# Designing a nanobody against a putative Hyphomicrobiales nuclease

The target is a putative nuclease of a predicted toxin-antitoxin system from Hyphomicrobiales.

Target sequence: MRFVVDMNLSPVWTDVLRSDGHDAVHWQDLGPRHARDEEILTRAGEDSRVILTADLDFGEAVVRGRLTAPSVVQLRCGNVDPAEVGQAVLAALREAGGALAGGAVLTIDKDRSRMRRGQQSTSSTDPSDG

Starting nanobody, numbered sequentially: QVQLQESGGGSVQAGGSLKLSCAASGRTSNINSMGWFRQAPGQDREFVATILWGGIPLYADSVKGRFTISRDNAKNTGYLQMNSLKPEDTAVYYCAAPERLNRRTNRWENYWGQGTQVTVSS

In silico complex, binder last:
């Protein structure tokens, strides 16, 4: 998958994602360091990149706006140190697979992950989340 | 401020081995991970390996099983053992150490070494 890592996460997260075969860039290499969330959402959608963030505002924008892009992965692990949670995040991404498309919002916390969508999709593989 | 210095590069025949070193000096308490990246002529810089805090290694698919990253915290030095080298591994290899977010500039700073050449001949 293709990712953009938000400013609130270390660039080391691009190494984590790349170690599992993903194409990852950090936002500071794409746009203004003080960009508003709307600019990041727009650019990620245009570039077909999933946003990785420690902020819940992106997911709310996707759901509330009924967006079909971008998809968002939100870390609510408390500790977002790649050494502490990196392998668990990679495992959650592999579990989600293709379901991380079309404006999906995956929330990862300490012991589970949950998915929501901005616009209804008929191809969900885990209807119990919804 | 951290300074990084790579060493151990050189020329080998395909199938050979090299061990790269990255010595860190200065305010090394700021270093929590160390990484290796490489750039061949006419190509973008690519991720090779990173060792995270606590010793967790990460590898690009192209080097898994052939390269081993390690770190000696007492010496503030990272290592990349490169075995079964191929001509495709020819590149300048760079050591990197990310810094914490600088909230004054809103910028994640990285320290980079000057690079060391690795040449693998067939």

All structures and outcomes here are computed, not measured.

## 1. L58V/Y59L/R107Q

The binder's Leu58 rests against target Asp15, Val16 and Ser19, its Tyr59 grazes Ser19, and its Arg107 meets the like-charged Arg33. Would you expect L58V/Y59L/R107Q to destabilise the complex?

Yes, it is likely destabilised severely, so the starting design remains the baseline. No reliable pose emerges to show which mutation is responsible.

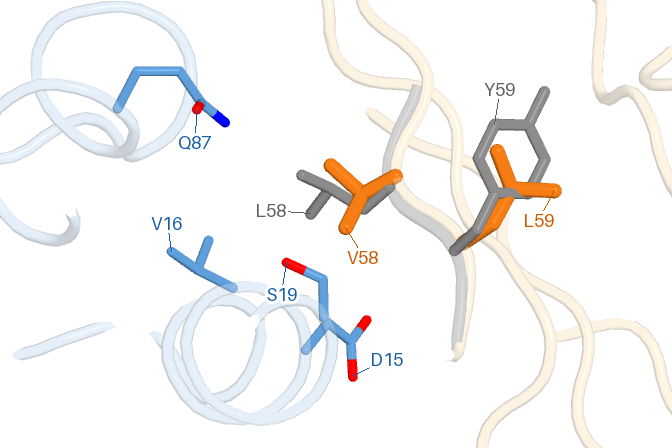
L58V/Y59L laid onto the earlier pose near target Asp15, Val16 and Ser19, with old side chains gray, new ones orange and target residues blue. In every panel, a dashed line is a polar contact in that particular model; the text follows the consensus of the predictions, so the two can differ.

## 2. T105W/N106E/W108N

In CDR3, Thr105 and Asn106 hydrogen-bond to target Arg33, while Trp108 bonds to target Met7 and Gln28 and covers Leu9 through Pro11. What does T105W/N106E/W108N do to target engagement?

Engagement is probably far weaker, and the baseline stays. This design cannot be placed confidently. Losing the broad tryptophan ring is a plausible cause, though it is not tested alone.

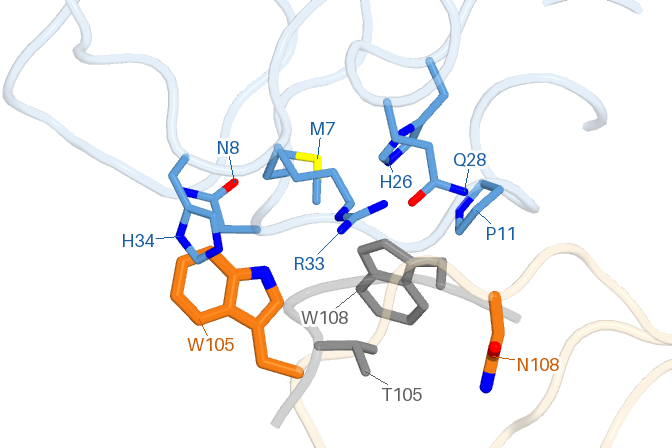
W108N/T105W laid onto the earlier pose near target Met7, Pro11, Gln28 and Arg33.

## 3. N32E/R107Y/N110R

Binder Asn32 and Asn110 have no steady contacts, and Arg107 lies against target Arg33. What affinity change do you expect from N32E/R107Y/N110R?

An increase is predicted, and this becomes the baseline. Tyr107 packs against target Met7 and Arg33, while Arg110 forms a salt bridge with target Asp15 and bonds to Pro11's backbone. Relieving one repulsion and adding a charge pair may together outweigh placing Glu32 near the target's negative Asp81.

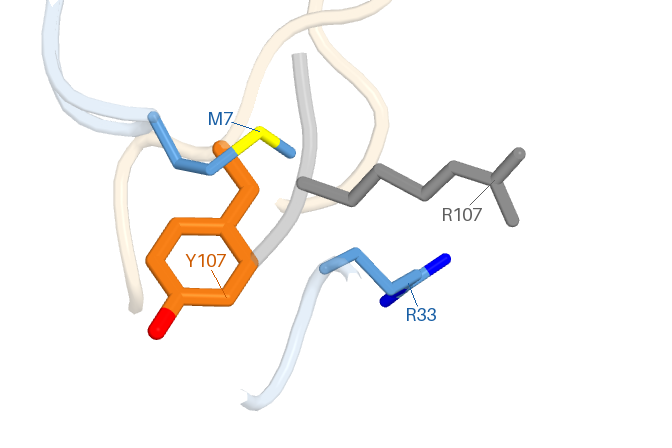
R107Y beside target Met7 and Arg33, with the old binder laid onto the new pose.

## 4. G54N/L101I

Gly54 in CDR2 has no steady partner, and Leu101 in CDR3 only brushes target Arg33. Any binding penalty from G54N/L101I?

None; the prediction is a bonus, and both mutations are kept. Asn54 hydrogen-bonds to the backbone of target Ala83, while Ile101 makes no lasting contact. Binder Trp53 gains contacts with target Asp81, Ala83 and Glu84 as its neighbours Leu52 and Ile56 lose some, suggesting that CDR2 resettles favorably.

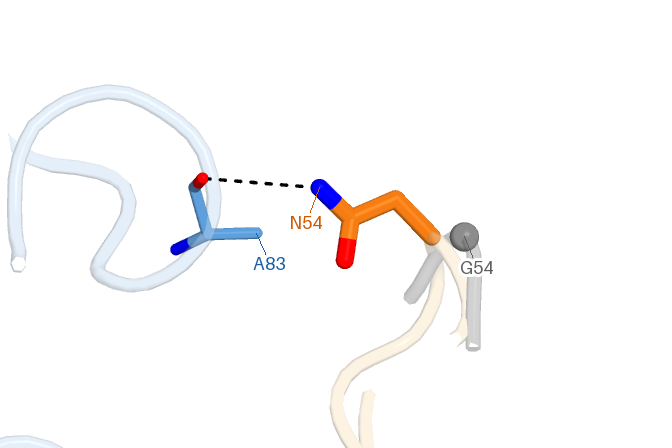
G54N beside target Ala83.

## 5. S33Y/T50H

Binder Ser33 skims target Val12, and binder Thr50 hydrogen-bonds to Asp15. Would S33Y/T50H destabilise the complex?

Yes, a large destabilisation is likely, and the baseline stands. Both new rings touch target Val12, with Tyr33 bonding to target Asp81 and His50 to Asp15. These contacts do not explain the loss, though crowding is possible.

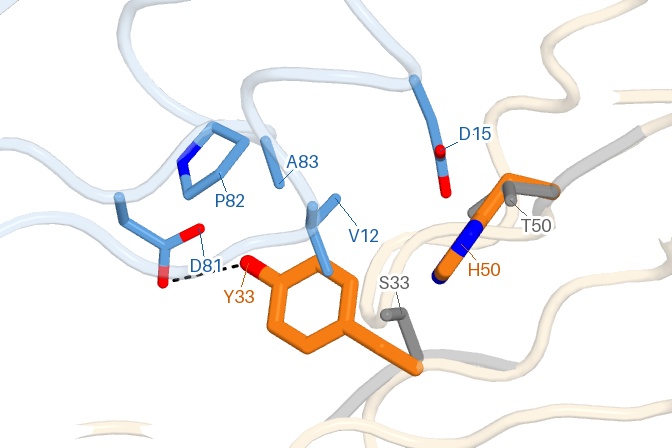
S33Y/T50H near target Val12, Asp15 and Asp81.

## 6. N54L

Binder Asn54 bonds to the backbone of target Ala83. Can you predict the consequence of N54L for engagement?

It probably weakens, so Asn54 stays. Leucine still touches Ala83, but its side chain cannot hydrogen-bond, which suggests that the polar amide matters here.

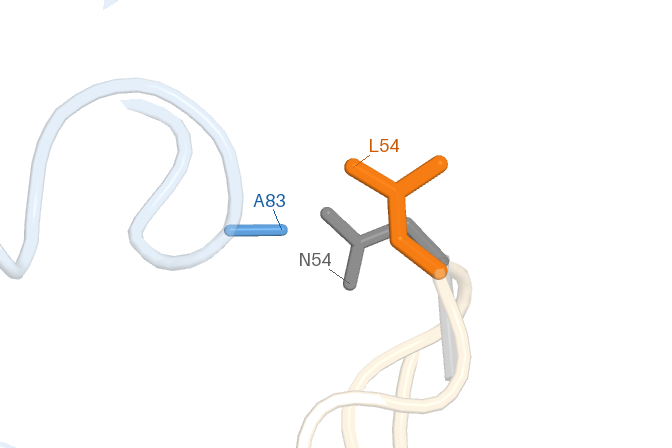
N54L beside target Ala83.

## 7. L52Y/L58M

In CDR2, Leu52 touches target Ala83, and Leu58 spans the target helix at Asp15, Val16 and Ser19. How should affinity respond to L52Y/L58M?

A large decrease is predicted, and neither mutation is kept. Tyr52 reaches target Val12, Pro82 and Ala83, but Met58 retains only Val16. Binder Phe47 loses target Arg18 and Ser19, and binder Thr50 loses its bond to Asp15, as though the nanobody were levered off the helix.

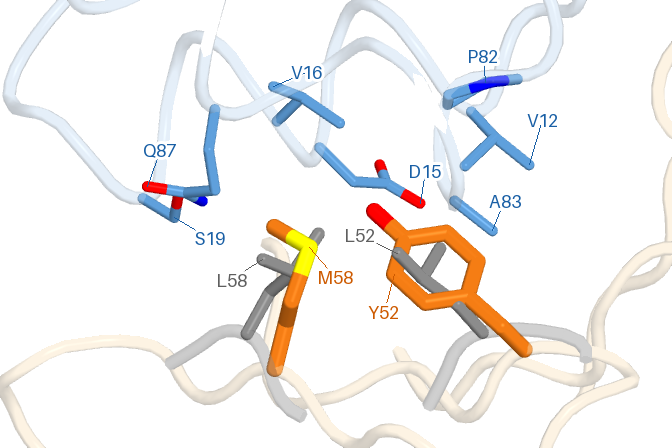
L52Y/L58M among target Val12, Asp15, Val16, Ser19 and Ala83.

## 8. P98V

Pro98 in CDR3 sits against target Val12. Does P98V carry a binding penalty?

No, it brings a predicted bonus and joins the baseline. Val98 still touches Val12, while binder Glu32 leaves target Asp81 to hydrogen-bond with Ser10, and binder Trp108 adds contact with Asn8. Removing proline's backbone constraint may let the loops settle better.

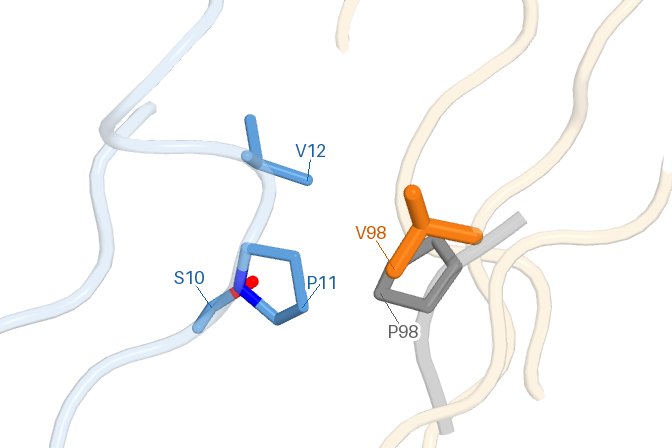
P98V near target Ser10, Pro11 and Val12.

## 9. L52W

Binder Leu52 leans on target Ala83. Would you expect L52W to make the complex less stable?

Yes, likely far less stable, so leucine stays. Trp52 adds contacts with target Val12 and Pro82, but binder Thr50 and Trp53 lose their bonds to target Asp15 and Asp81, respectively. The bulky ring seems to displace its neighbours.

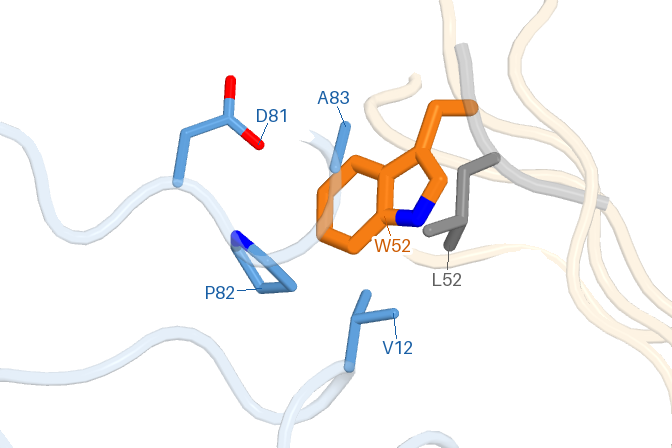
L52W near target Val12, Asp81, Pro82 and Ala83.

## 10. T50S/L58K

Binder Thr50 bonds to target Asp15, which binder Leu58 covers along with Val16 and Ser19. What happens to engagement with T50S/L58K?

It is probably weaker, and the baseline is unchanged. Ser50 preserves the bond, whereas Lys58 bonds to target Gln87 but gives up Asp15 and Val16. Lost hydrophobic packing is the likelier cause, although the mutations are not separated.

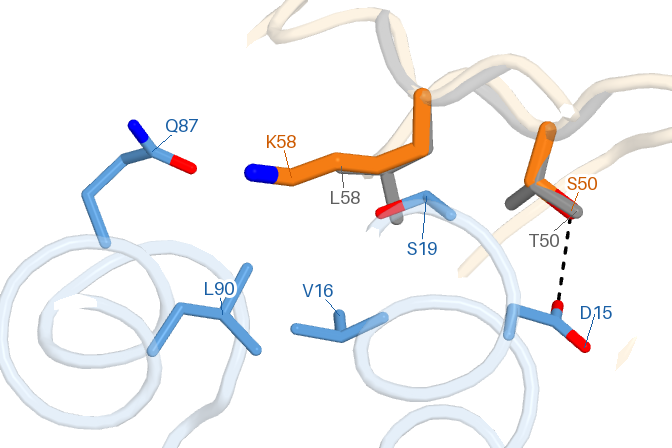
T50S/L58K near target Asp15, Val16, Ser19 and Gln87.

## 11. E32D/W53R/V98I

Binder Glu32 bonds to target Ser10, Trp53 engages target Asp81 and Ala83, and Val98 touches target Val12. What is the expected affinity change for E32D/W53R/V98I?

A large decrease is computed, and the design is dropped. The shorter Asp32 misses Ser10, Arg53 trades ring packing for a salt bridge with Asp81, and Ile98 adds target Pro11. Binder Trp108 also loses target Asn8 and Leu9. Apparently the new charge pair cannot repay these combined losses.

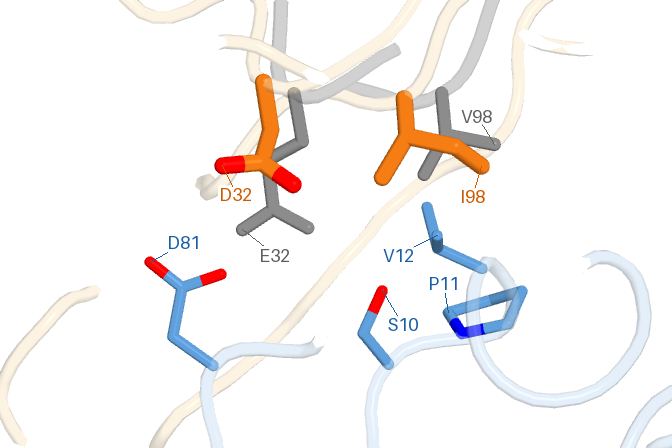
E32D/V98I near target Ser10, Pro11, Val12 and Asp81.

## 12. L52I/I56T

Binder Leu52 contacts target Ala83, which binder Ile56 scarcely reaches. Is there a binding cost to L52I/I56T?

None is predicted, and no bonus either, so the baseline holds. Thr56 has no steady contact. Ile52 touches target Val12, Pro82 and Ala83, just as tyrosine and tryptophan do, suggesting that their trouble is bulk.

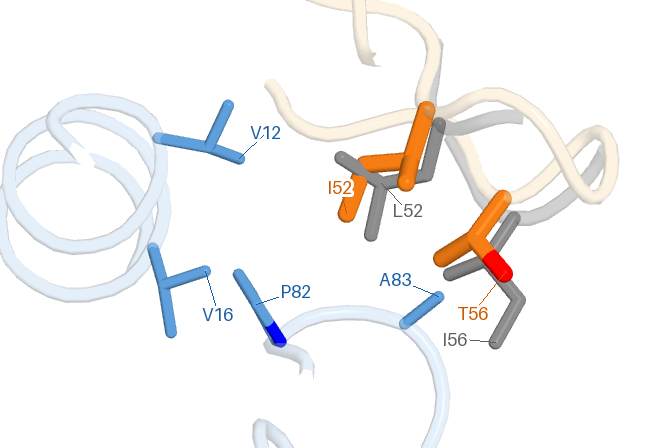
L52I/I56T near target Val12, Pro82 and Ala83.

## 13. Y59F

Tyr59 in CDR2 only grazes target Ser19. Should Y59F destabilise the complex?

No, stability likely stays about the same, and tyrosine is retained. Phe59 grazes Ser19 too, so the hydroxyl appears dispensable.

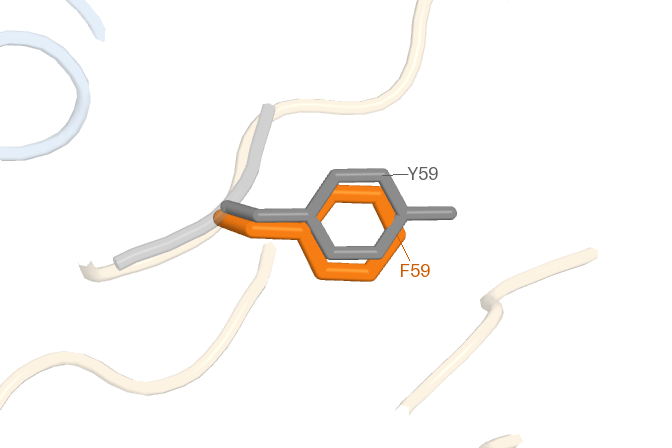
Close-up of Y59F on the binder.

## 14. Y59L

Binder Tyr59 still makes its glancing contact with target Ser19. What would Y59L mean for engagement?

Probably no real change, and the baseline stays. Leu59 is equally peripheral. Although the baseline now differs, this points to L58V or R107Q as the problem in design 1.

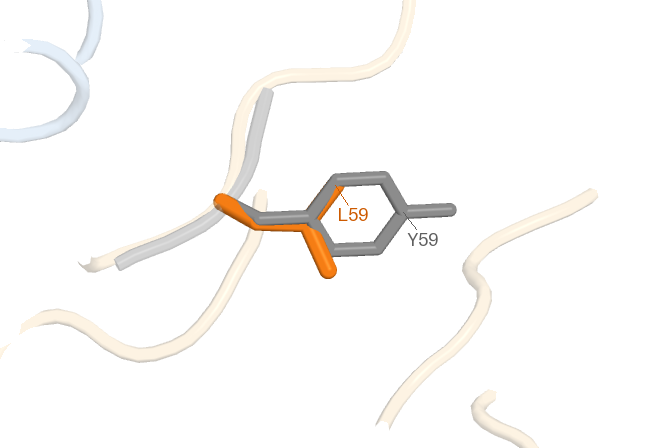
Close-up of Y59L on the binder.

## 15. S33N/W53F/Y107N

Binder Ser33 touches target Val12, Trp53 engages target Asp81 and Ala83, and Tyr107 lies against target Arg33. Where do you expect affinity to go with S33N/W53F/Y107N?

No change to speak of is predicted, and the mutations are not adopted. Phe53 keeps only Ala83, and Asn107 hydrogen-bonds to Arg33. Asn33 bonds to target Asp15 as binder Thr50 lets go of it, so gains and losses may cancel.

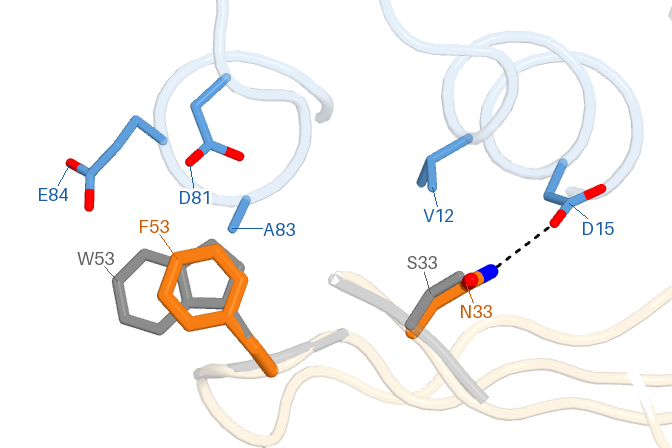
S33N/W53F near target Val12, Asp15, Asp81 and Ala83.

## 16. S33G/Y107P

Binder Ser33 and Tyr107 rest on target Val12 and Arg33, respectively. Any binding penalty from S33G/Y107P?

Neither penalty nor bonus is predicted, and the baseline remains. Both contacts disappear, which suggests that they contribute little.

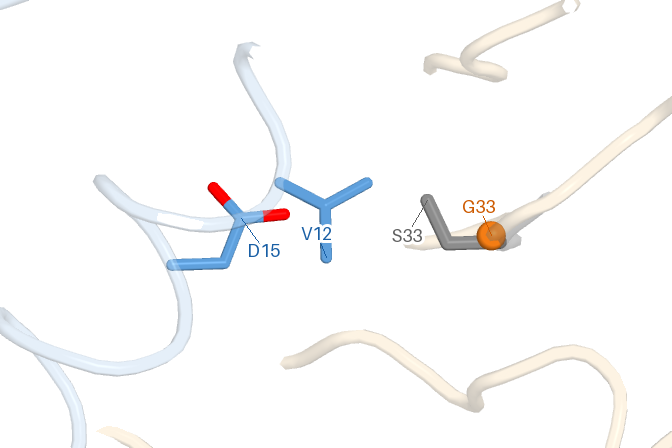
S33G near target Val12 and Asp15.

## What this target wants from a binder

The best overall is design 8, carrying N32E/G54N/P98V/L101I/R107Y/N110R. Its interface is confidently modelled, and it is predicted to bind far better than the starting nanobody.

Final sequence: QVQLQESGGGSVQAGGSLKLSCAASGRTSNIESMGWFRQAPGQDREFVATILWNGIPLYADSVKGRFTISRDNAKNTGYLQMNSLKPEDTAVYYCAAVERINRRTNYWERYWGQGTQVTVSS

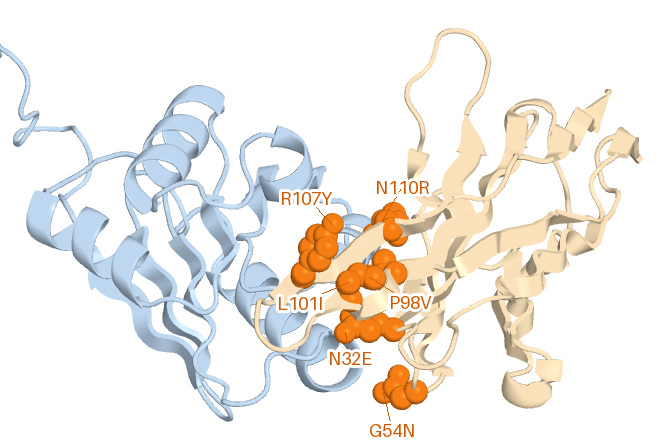
The final complex, with the target pale blue, the binder pale orange and side chains that differ from the start as orange spheres.

Along the target helix from Pro11 to Ser19, the predictions favor hydrophobic cover from binder Phe47, Leu58 and Val98, with polar partners for target Asp15: a small hydroxyl side chain at binder position 50 and a positive Arg110. Every design that replaces Leu58 fares worse, though each carries other mutations.

At target Asp81 to Ala83, they favor a medium aliphatic side chain at binder position 52, an aromatic ring at 53 and a hydrogen-bonding asparagine at 54. The target loop from Asn8 to Ser10 appears to suit the binder's broad Trp108 and a Glu32 long enough to reach Ser10. Binder position 59 is tolerant, as 56 and 107 also seem to be.

The predictions argue against large rings at binder position 52, paired rings at 33 and 50, and wholesale replacement around Trp108. An added contact seems to help little when it displaces packing and hydrogen bonds already in place.